Biochemist: The target is a DUF371 domain-containing protein from an unclassified Methanosphaera: MEYTFFAKGHENVRSLHKSTFEITTDDYLTPRGDCIIGINSNITMKDFPEEIRNALMTDDSKIELLLETDNGSDIITGYGSSDLTLSHPSDMVCRKSSFTCNRTLMIHADKAAIDLDRTLIDDLKKGSDLKVIIRI

The starting design is an 89-residue minibinder: MKNIEKLTEEELIKYYKEMYKKAKKAGLIKNSEKDIIDIAENVLSSQNLKKAYEYVGDLRNAFKNFLENTGEKEEFDLLAKASIIYVKR

Predicted starting complex, target first:
């Protein structure tokens, strides 16, 4: 099953955080937010279809997240958890760790912000649209 | 426990390592050290104070089982503070 949503890059995208990356509905980004790769998301996690939400909230569900810009792309593999609530009003965080909170979209991700394809990140720094595909 | 305000950063890091290890072995902390480091780093990378306070709350929740089972509020507060100092270094 598959679900697609969109966000936007920003000139302050650095994508240097070692343990997470984040997409947010917030409309701002400062250099301090080095995990954030996309702002102005058109949805929050509450908007995910029920079958997607149920799969993400299942222990050991394998999740693929495909990120695409005009010139770059990346694939991140991680896992769901029954501890996820998918309830934060703005933030969606993928973590290499197993930490869960209301911002967490996936755990045990194989890539954090620093690991993402640099062509993808360079596009985002120019303000490119970011296409996000959740594949389960 | 000693007066928290008198501890140096080095003493706080040593305290964190010792207390986390003991509490984890006793089953009082569920999260791995990698989990604690992850959320503590979110505090440091927060875009503004409101976001930072949310992350501090999440970090403290990682230690709430310790607080509930021991009643050691000063040690609970110190675990949260020391974990942030540890990752900052």

Where do they meet?

Structural biologist: On target strands and loops. The binder's second helix faces target Ser19, Arg95, Ser97 and Phe99, the following loop meets target Tyr28 and Thr30, and the third helix reaches target Asp91 and Arg103. All structures and binding effects here come from computation, not measurement. Each candidate edits the template, meaning the best binder so far.

Biochemist: Does the p.Ser46Glu, p.Gln47Leu candidate still hold the target as well?

Structural biologist: No, its predicted hold is far weaker. Binder Ser46 hydrogen-bonds through its backbone to target Arg32, and binder Gln47 hydrogen-bonds to target Thr30. Leucine's side chain cannot do that, a possible cause, though the candidate has no reliable placement.

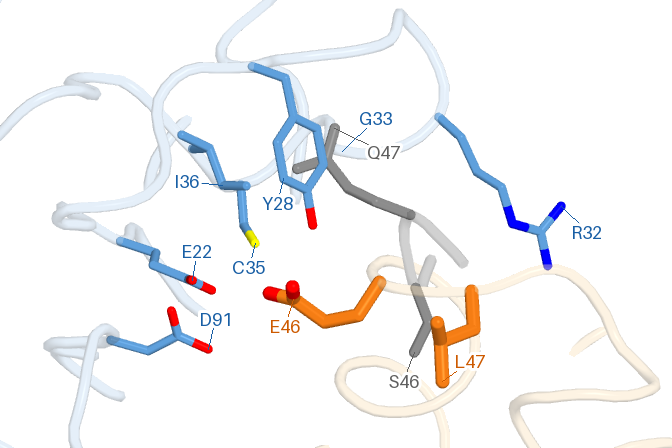
Edits p.Gln47Leu and p.Ser46Glu are overlaid on the template's pose, old side chains gray and new orange, with target residues including Tyr28 and Arg32 blue. Dashes in these pictures mark polar contacts in a single prediction; only those that persist from model to model count as bonds in the text.

Biochemist: How do p.Glu41Tyr, p.Ser45Glu, p.Asn48Trp and p.Lys51Met affect recognition?

Structural biologist: Predicted recognition suffers greatly, leaving the binding position uncertain. Methionine cannot reproduce binder Lys51's salt bridges to target Asp26 and Asp91, and the bulky aromatics may disrupt hydrogen bonds to target Ser19 and Tyr28.

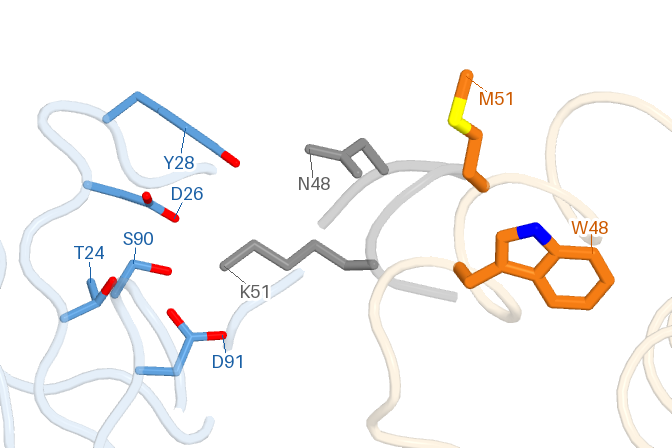
Edits p.Lys51Met and p.Asn48Trp are overlaid on the template's pose near target Asp26, Tyr28 and Asp91.

Biochemist: Do p.Asp38Glu, p.Glu41Asp, p.Ser45Ala and p.Tyr55Trp improve complementarity?

Structural biologist: No, predicted binding worsens. The longer binder Glu38 keeps the salt bridge to target Arg95, but both it and the shorter binder Asp41 lose hydrogen bonds to target Ser19. Reach may matter alongside charge.

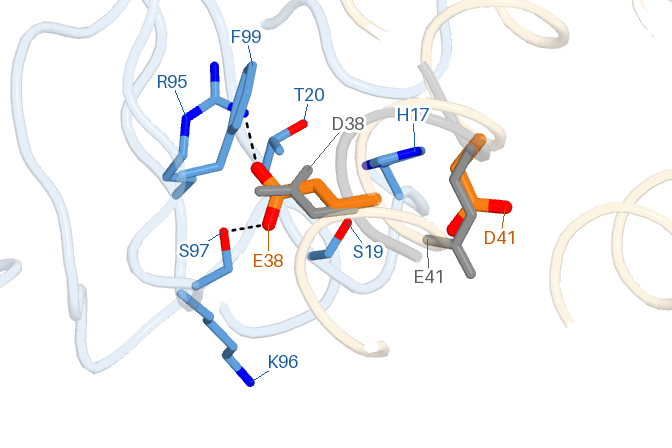
Edits p.Asp38Glu and p.Glu41Asp appear with target Ser19, Arg95 and Ser97.

Biochemist: Will p.Asn31Glu, p.Lys34Arg, p.Ile39Phe and p.Ser45Phe strengthen engagement?

Structural biologist: No, modelled engagement is much weaker. Binder Lys34 and Ile39 rest against target Ser97 and Phe99 respectively. Larger side chains might crowd this face, but without a dependable pose that is conjecture.

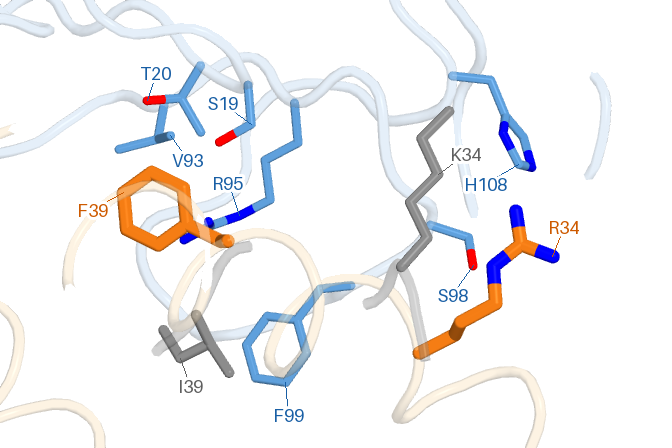
Edits p.Ile39Phe and p.Lys34Arg are overlaid on the template's pose near target Arg95 and Phe99.

Biochemist: With p.Asp35Phe and p.Tyr55Pro, does the binder hold on as well?

Structural biologist: No, it is predicted to hold far less well, with no clear placement. Phenylalanine cannot replace binder Asp35's hydrogen bonds to the backbone of target Ser98 and Phe99. Proline removes the ring lying against target Arg103 and may distort the binder's third helix.

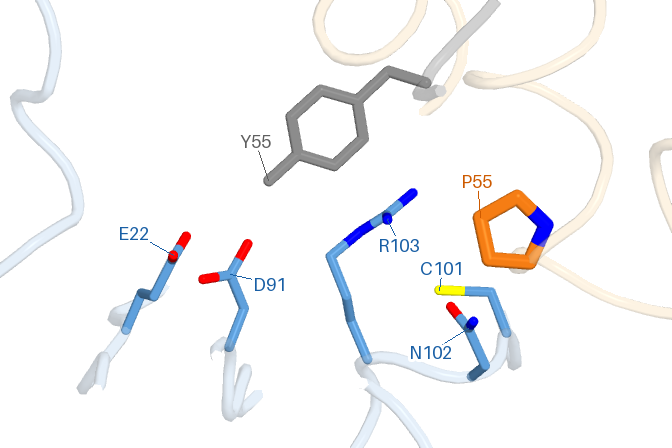
Edit p.Tyr55Pro is overlaid on the template's pose near target Cys101 and Arg103.

Biochemist: What do p.Glu41Asp, p.Leu44Met, p.Glu54Pro and p.Tyr55Gln do to recognition?

Structural biologist: Computed recognition suffers badly, and the new contacts are uncertain. Binder Glu54 hydrogen-bonds to target His88 and pairs with target Arg103, so proline plausibly costs both a useful charge and helix stability.

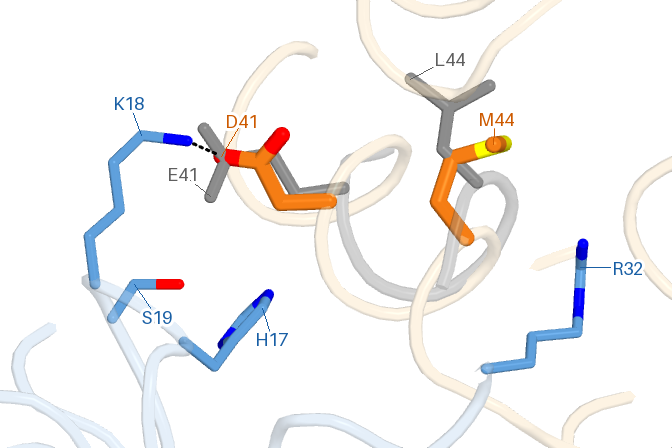
Edits p.Glu41Asp and p.Leu44Met appear with target Ser19 and Arg32.

Biochemist: Do p.Asn31Asp and p.Asn65Pro improve the fit?

Structural biologist: Yes, predicted binding improves greatly, making this the template. Binder Asn31 only grazes target Phe99, and neither new residue contacts the target steadily. Binder Ser45 and Tyr55 gain hydrogen bonds to target His17 and Arg95 respectively, while binder Asn42 and Glu54 lose theirs to target Arg95 and His88. The binder may settle differently, but the contacts don't establish a cause.

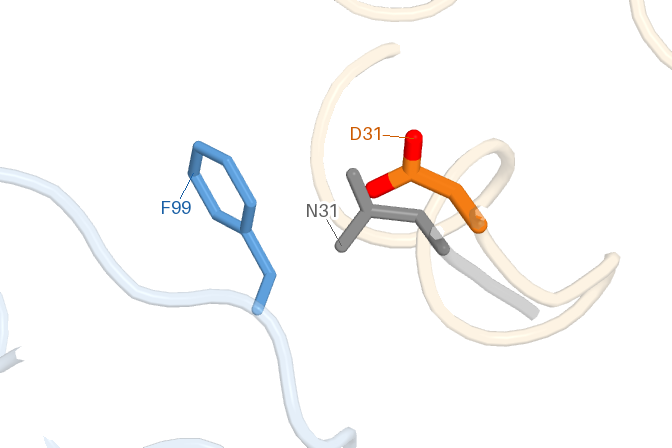
Edit p.Asn31Asp appears with target Phe99.

Biochemist: Will p.Lys34Arg, p.Asp38Thr, p.Gln47Asn and p.Arg89Tyr let it engage more strongly?

Structural biologist: No, far less strongly, by prediction. Neutral binder Thr38 loses the salt bridge to target Arg95. The shorter binder Asn47 still bonds to target Thr30 but loses contact with target Leu29 and Gly33. Either loss could contribute.

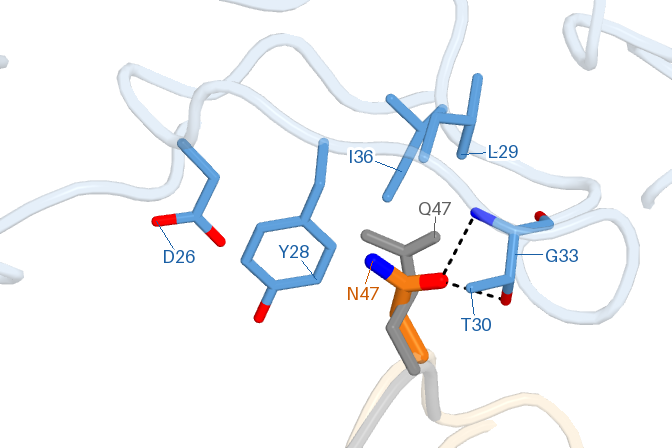
Edit p.Gln47Asn appears with target Tyr28, Leu29, Thr30 and Gly33.

Biochemist: Is the hold maintained with p.Glu41Tyr, p.Leu44Ala, p.Ser46Ala and p.Tyr55Met?

Structural biologist: No, the expected hold is much weaker. Binder Ala44 preserves the backbone bond to target Arg32, but binder Tyr41 and Met55 lose hydrogen bonds to target Ser19 and Arg95. Other binder residues pick up those partners, apparently without compensating.

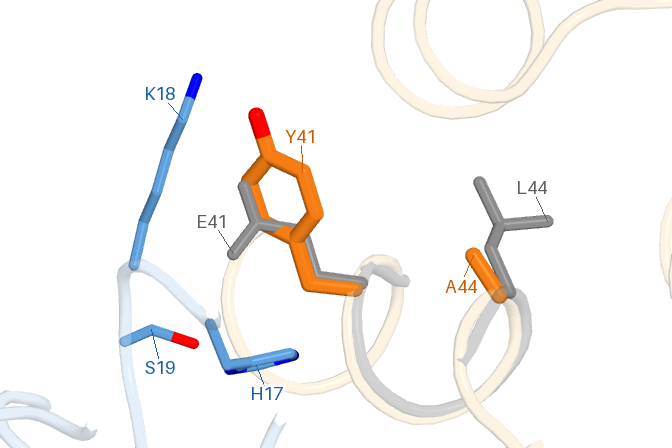
Edits p.Glu41Tyr and p.Leu44Ala appear with target His17, Lys18 and Ser19.

Biochemist: How does recognition respond to p.Asp38Gly, p.Leu44Pro, p.Tyr55His and p.Tyr86Glu?

Structural biologist: It is predicted to suffer severely, and no trustworthy pose emerges. Glycine removes the acid paired with target Arg95, and both glycine and proline could destabilise the binder's second helix.

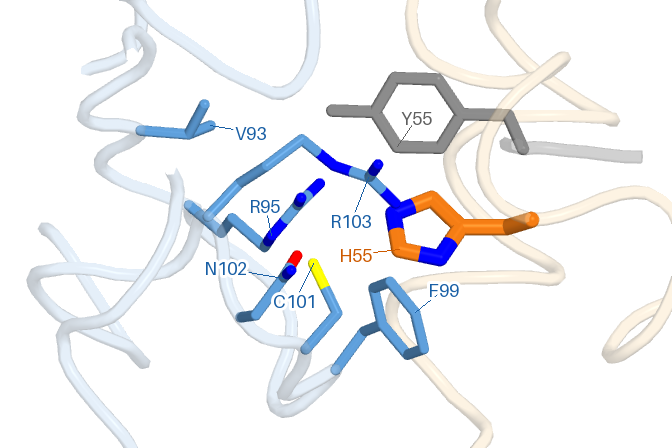
Edit p.Tyr55His is overlaid on the template's pose near target Arg95 and Arg103.

Biochemist: Is complementarity better with p.Glu41Lys and p.Asp58Glu?

Structural biologist: No, computed binding worsens sharply. Binder Lys41 loses the hydrogen bond to target Ser19. Binder Glu58 stays against target Phe99 but loses the salt bridge to target Arg103, again suggesting that an acid's length matters.

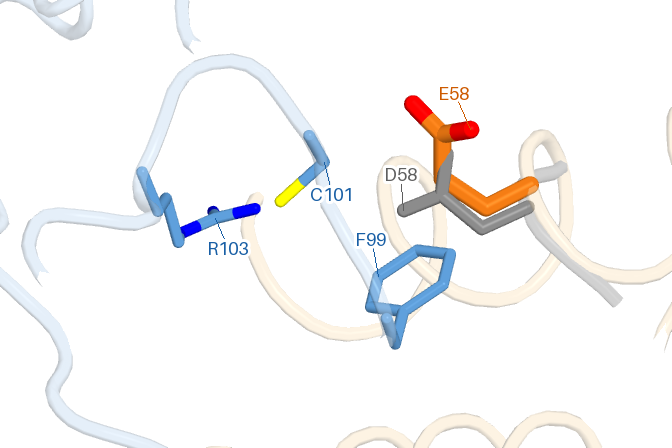
Edit p.Asp58Glu appears with target Phe99 and Arg103.

Biochemist: Will p.Asp38His, p.Glu41Met, p.Glu54Leu and p.Val87Ile tighten engagement?

Structural biologist: No, predicted engagement is far weaker. The binder gives up acids that meet target Arg95, Ser19 and Arg103. That probably suits this polar, basic surface poorly, although the candidate's placement is unresolved.

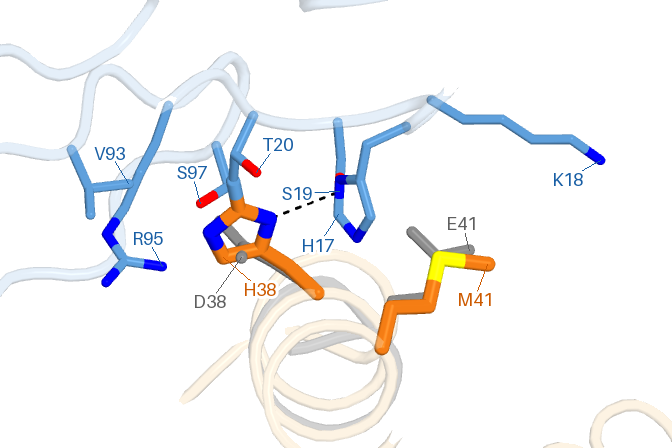
Edits p.Asp38His and p.Glu41Met appear with target Ser19, Arg95 and Ser97.

Biochemist: Does the candidate with p.Glu41Arg, p.Ser45Gly, p.Asn48Asp and p.Glu54Tyr hold on as well?

Structural biologist: No, its modelled hold is far poorer. Binder Arg41 approaches target Lys18, where like charges may repel. Binder Gly45 loses the hydrogen bond to target His17, and binder Tyr54 the salt bridge to target Arg103. Binder Asp48 still bonds to target Tyr28.

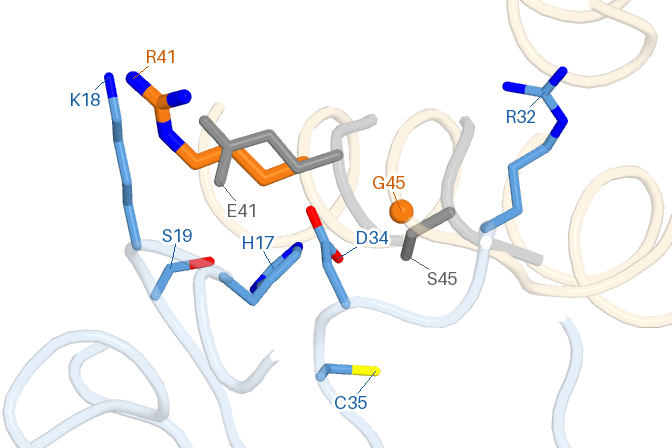
Edits p.Ser45Gly and p.Glu41Arg appear with target His17, Lys18 and Ser19.

Biochemist: Could you explain how p.Ser46Ala and p.Tyr55Trp affect recognition?

Structural biologist: Predicted recognition suffers greatly. Binder position 46 only brushes target Arg32 either way. Binder Trp55 lies against target Cys101 and Arg103 but loses tyrosine's hydrogen bond to target Arg95, which also loses its salt bridge with binder Asp38. The larger ring may unsettle that network.

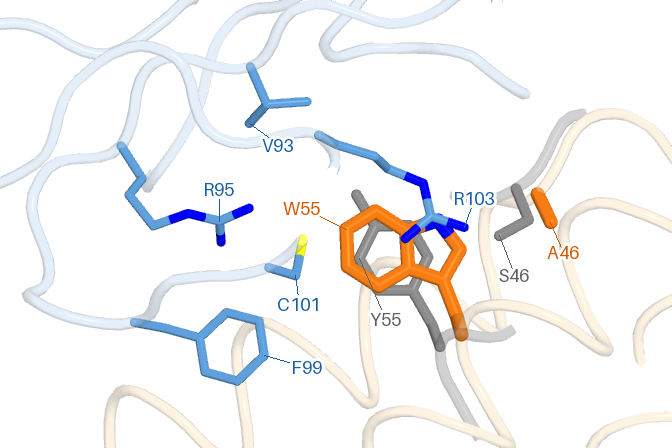
Edits p.Tyr55Trp and p.Ser46Ala appear with target Arg95, Cys101 and Arg103.

Biochemist: Do p.Asp38Gln and p.Lys51Asp improve complementarity?

Structural biologist: No, predicted binding is much worse. Binder Gln38 still hydrogen-bonds to target Ser97 but has no charge to pair with target Arg95. Binder Asp51 gains a salt bridge to target Arg103, yet probably repels target Asp26 and Asp91, the lysine's former partners.

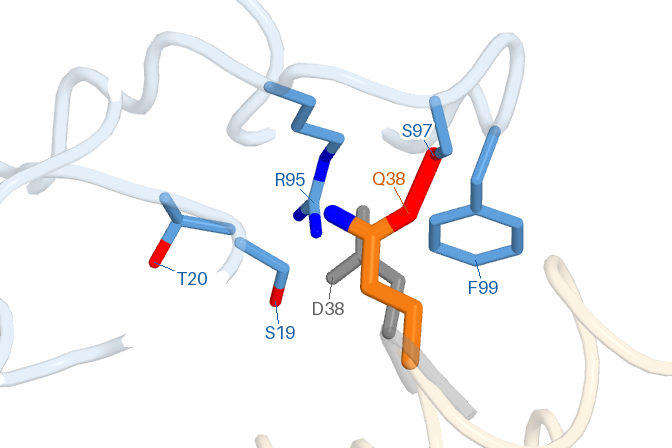
Edit p.Asp38Gln appears with target Ser19, Arg95 and Ser97.

Biochemist: Will p.Asp31Leu, p.Lys34Glu, p.Tyr53Glu and p.Glu72Gly strengthen engagement?

Structural biologist: Yes, predicted engagement is stronger, and this becomes the template. Unlike the aspartate, binder Leu31 makes a hydrophobic contact with target Phe99. Binder Glu34 stays against target Ser97 and no longer touches target Lys96, though its charge may suit that basic neighbourhood. Binder positions 53 and 72 make no steady contact before or after. No single edit can take the credit.

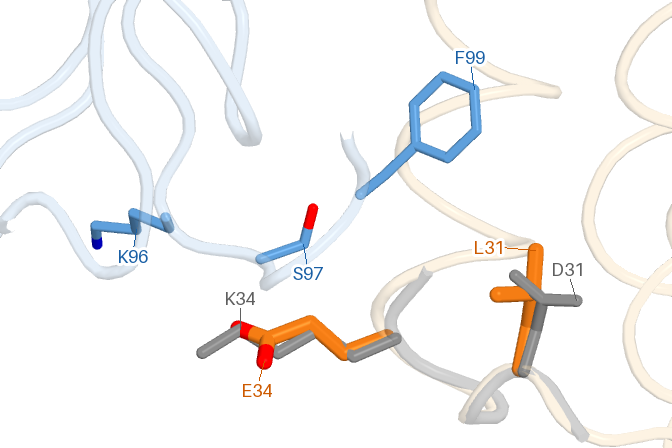
Edits p.Lys34Glu and p.Asp31Leu appear with target Lys96, Ser97 and Phe99.

Biochemist: Which design is best overall?

Structural biologist: The one carrying p.Asn31Leu, p.Lys34Glu, p.Tyr53Glu, p.Asn65Pro and p.Glu72Gly relative to the start. Its predicted binding is far better than the starting design's, and its interface is confidently modelled: MKNIEKLTEEELIKYYKEMYKKAKKAGLIKLSEEDIIDIAENVLSSQNLKKAEEYVGDLRNAFKPFLENTGGKEEFDLLAKASIIYVKR

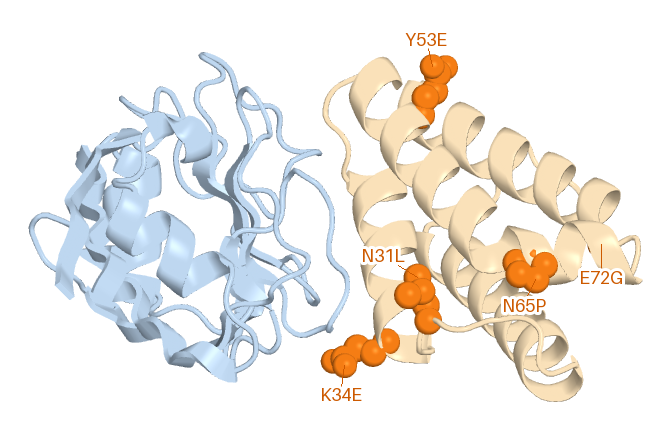
The whole complex shows the target in pale blue and the binder in pale orange, with side chains that differ from the start as orange spheres.

Biochemist: What does this target want from a binder?

Structural biologist: The predictions favor polar side chains of suitable length and charge, though grouped edits make each preference an inference. On the binder's second helix, they favor Asp35 for target Ser98 and Phe99, Asp38 for target Arg95 and Ser97, Glu41 for target Ser19, and Ser45 for target His17. Binder Gln47 and Asn48 suit the loop around target Tyr28.

On the third helix, they favor binder Lys51 facing the acidic patch around target Asp91, binder Glu54 and Asp58 near target Arg103, and binder Tyr55 hydrogen-bonding to target Arg95. Aliphatic binder Leu31 and Ile39 suit target Phe99, while target Arg32 is met by binder backbone.

They disfavor neutralising, reversing or resizing the interface acids, putting an acid at binder position 51, and adding bulky aromatics to the binding face. Proline appears acceptable at binder position 65, away from the target, but is best avoided at helical positions that touch it.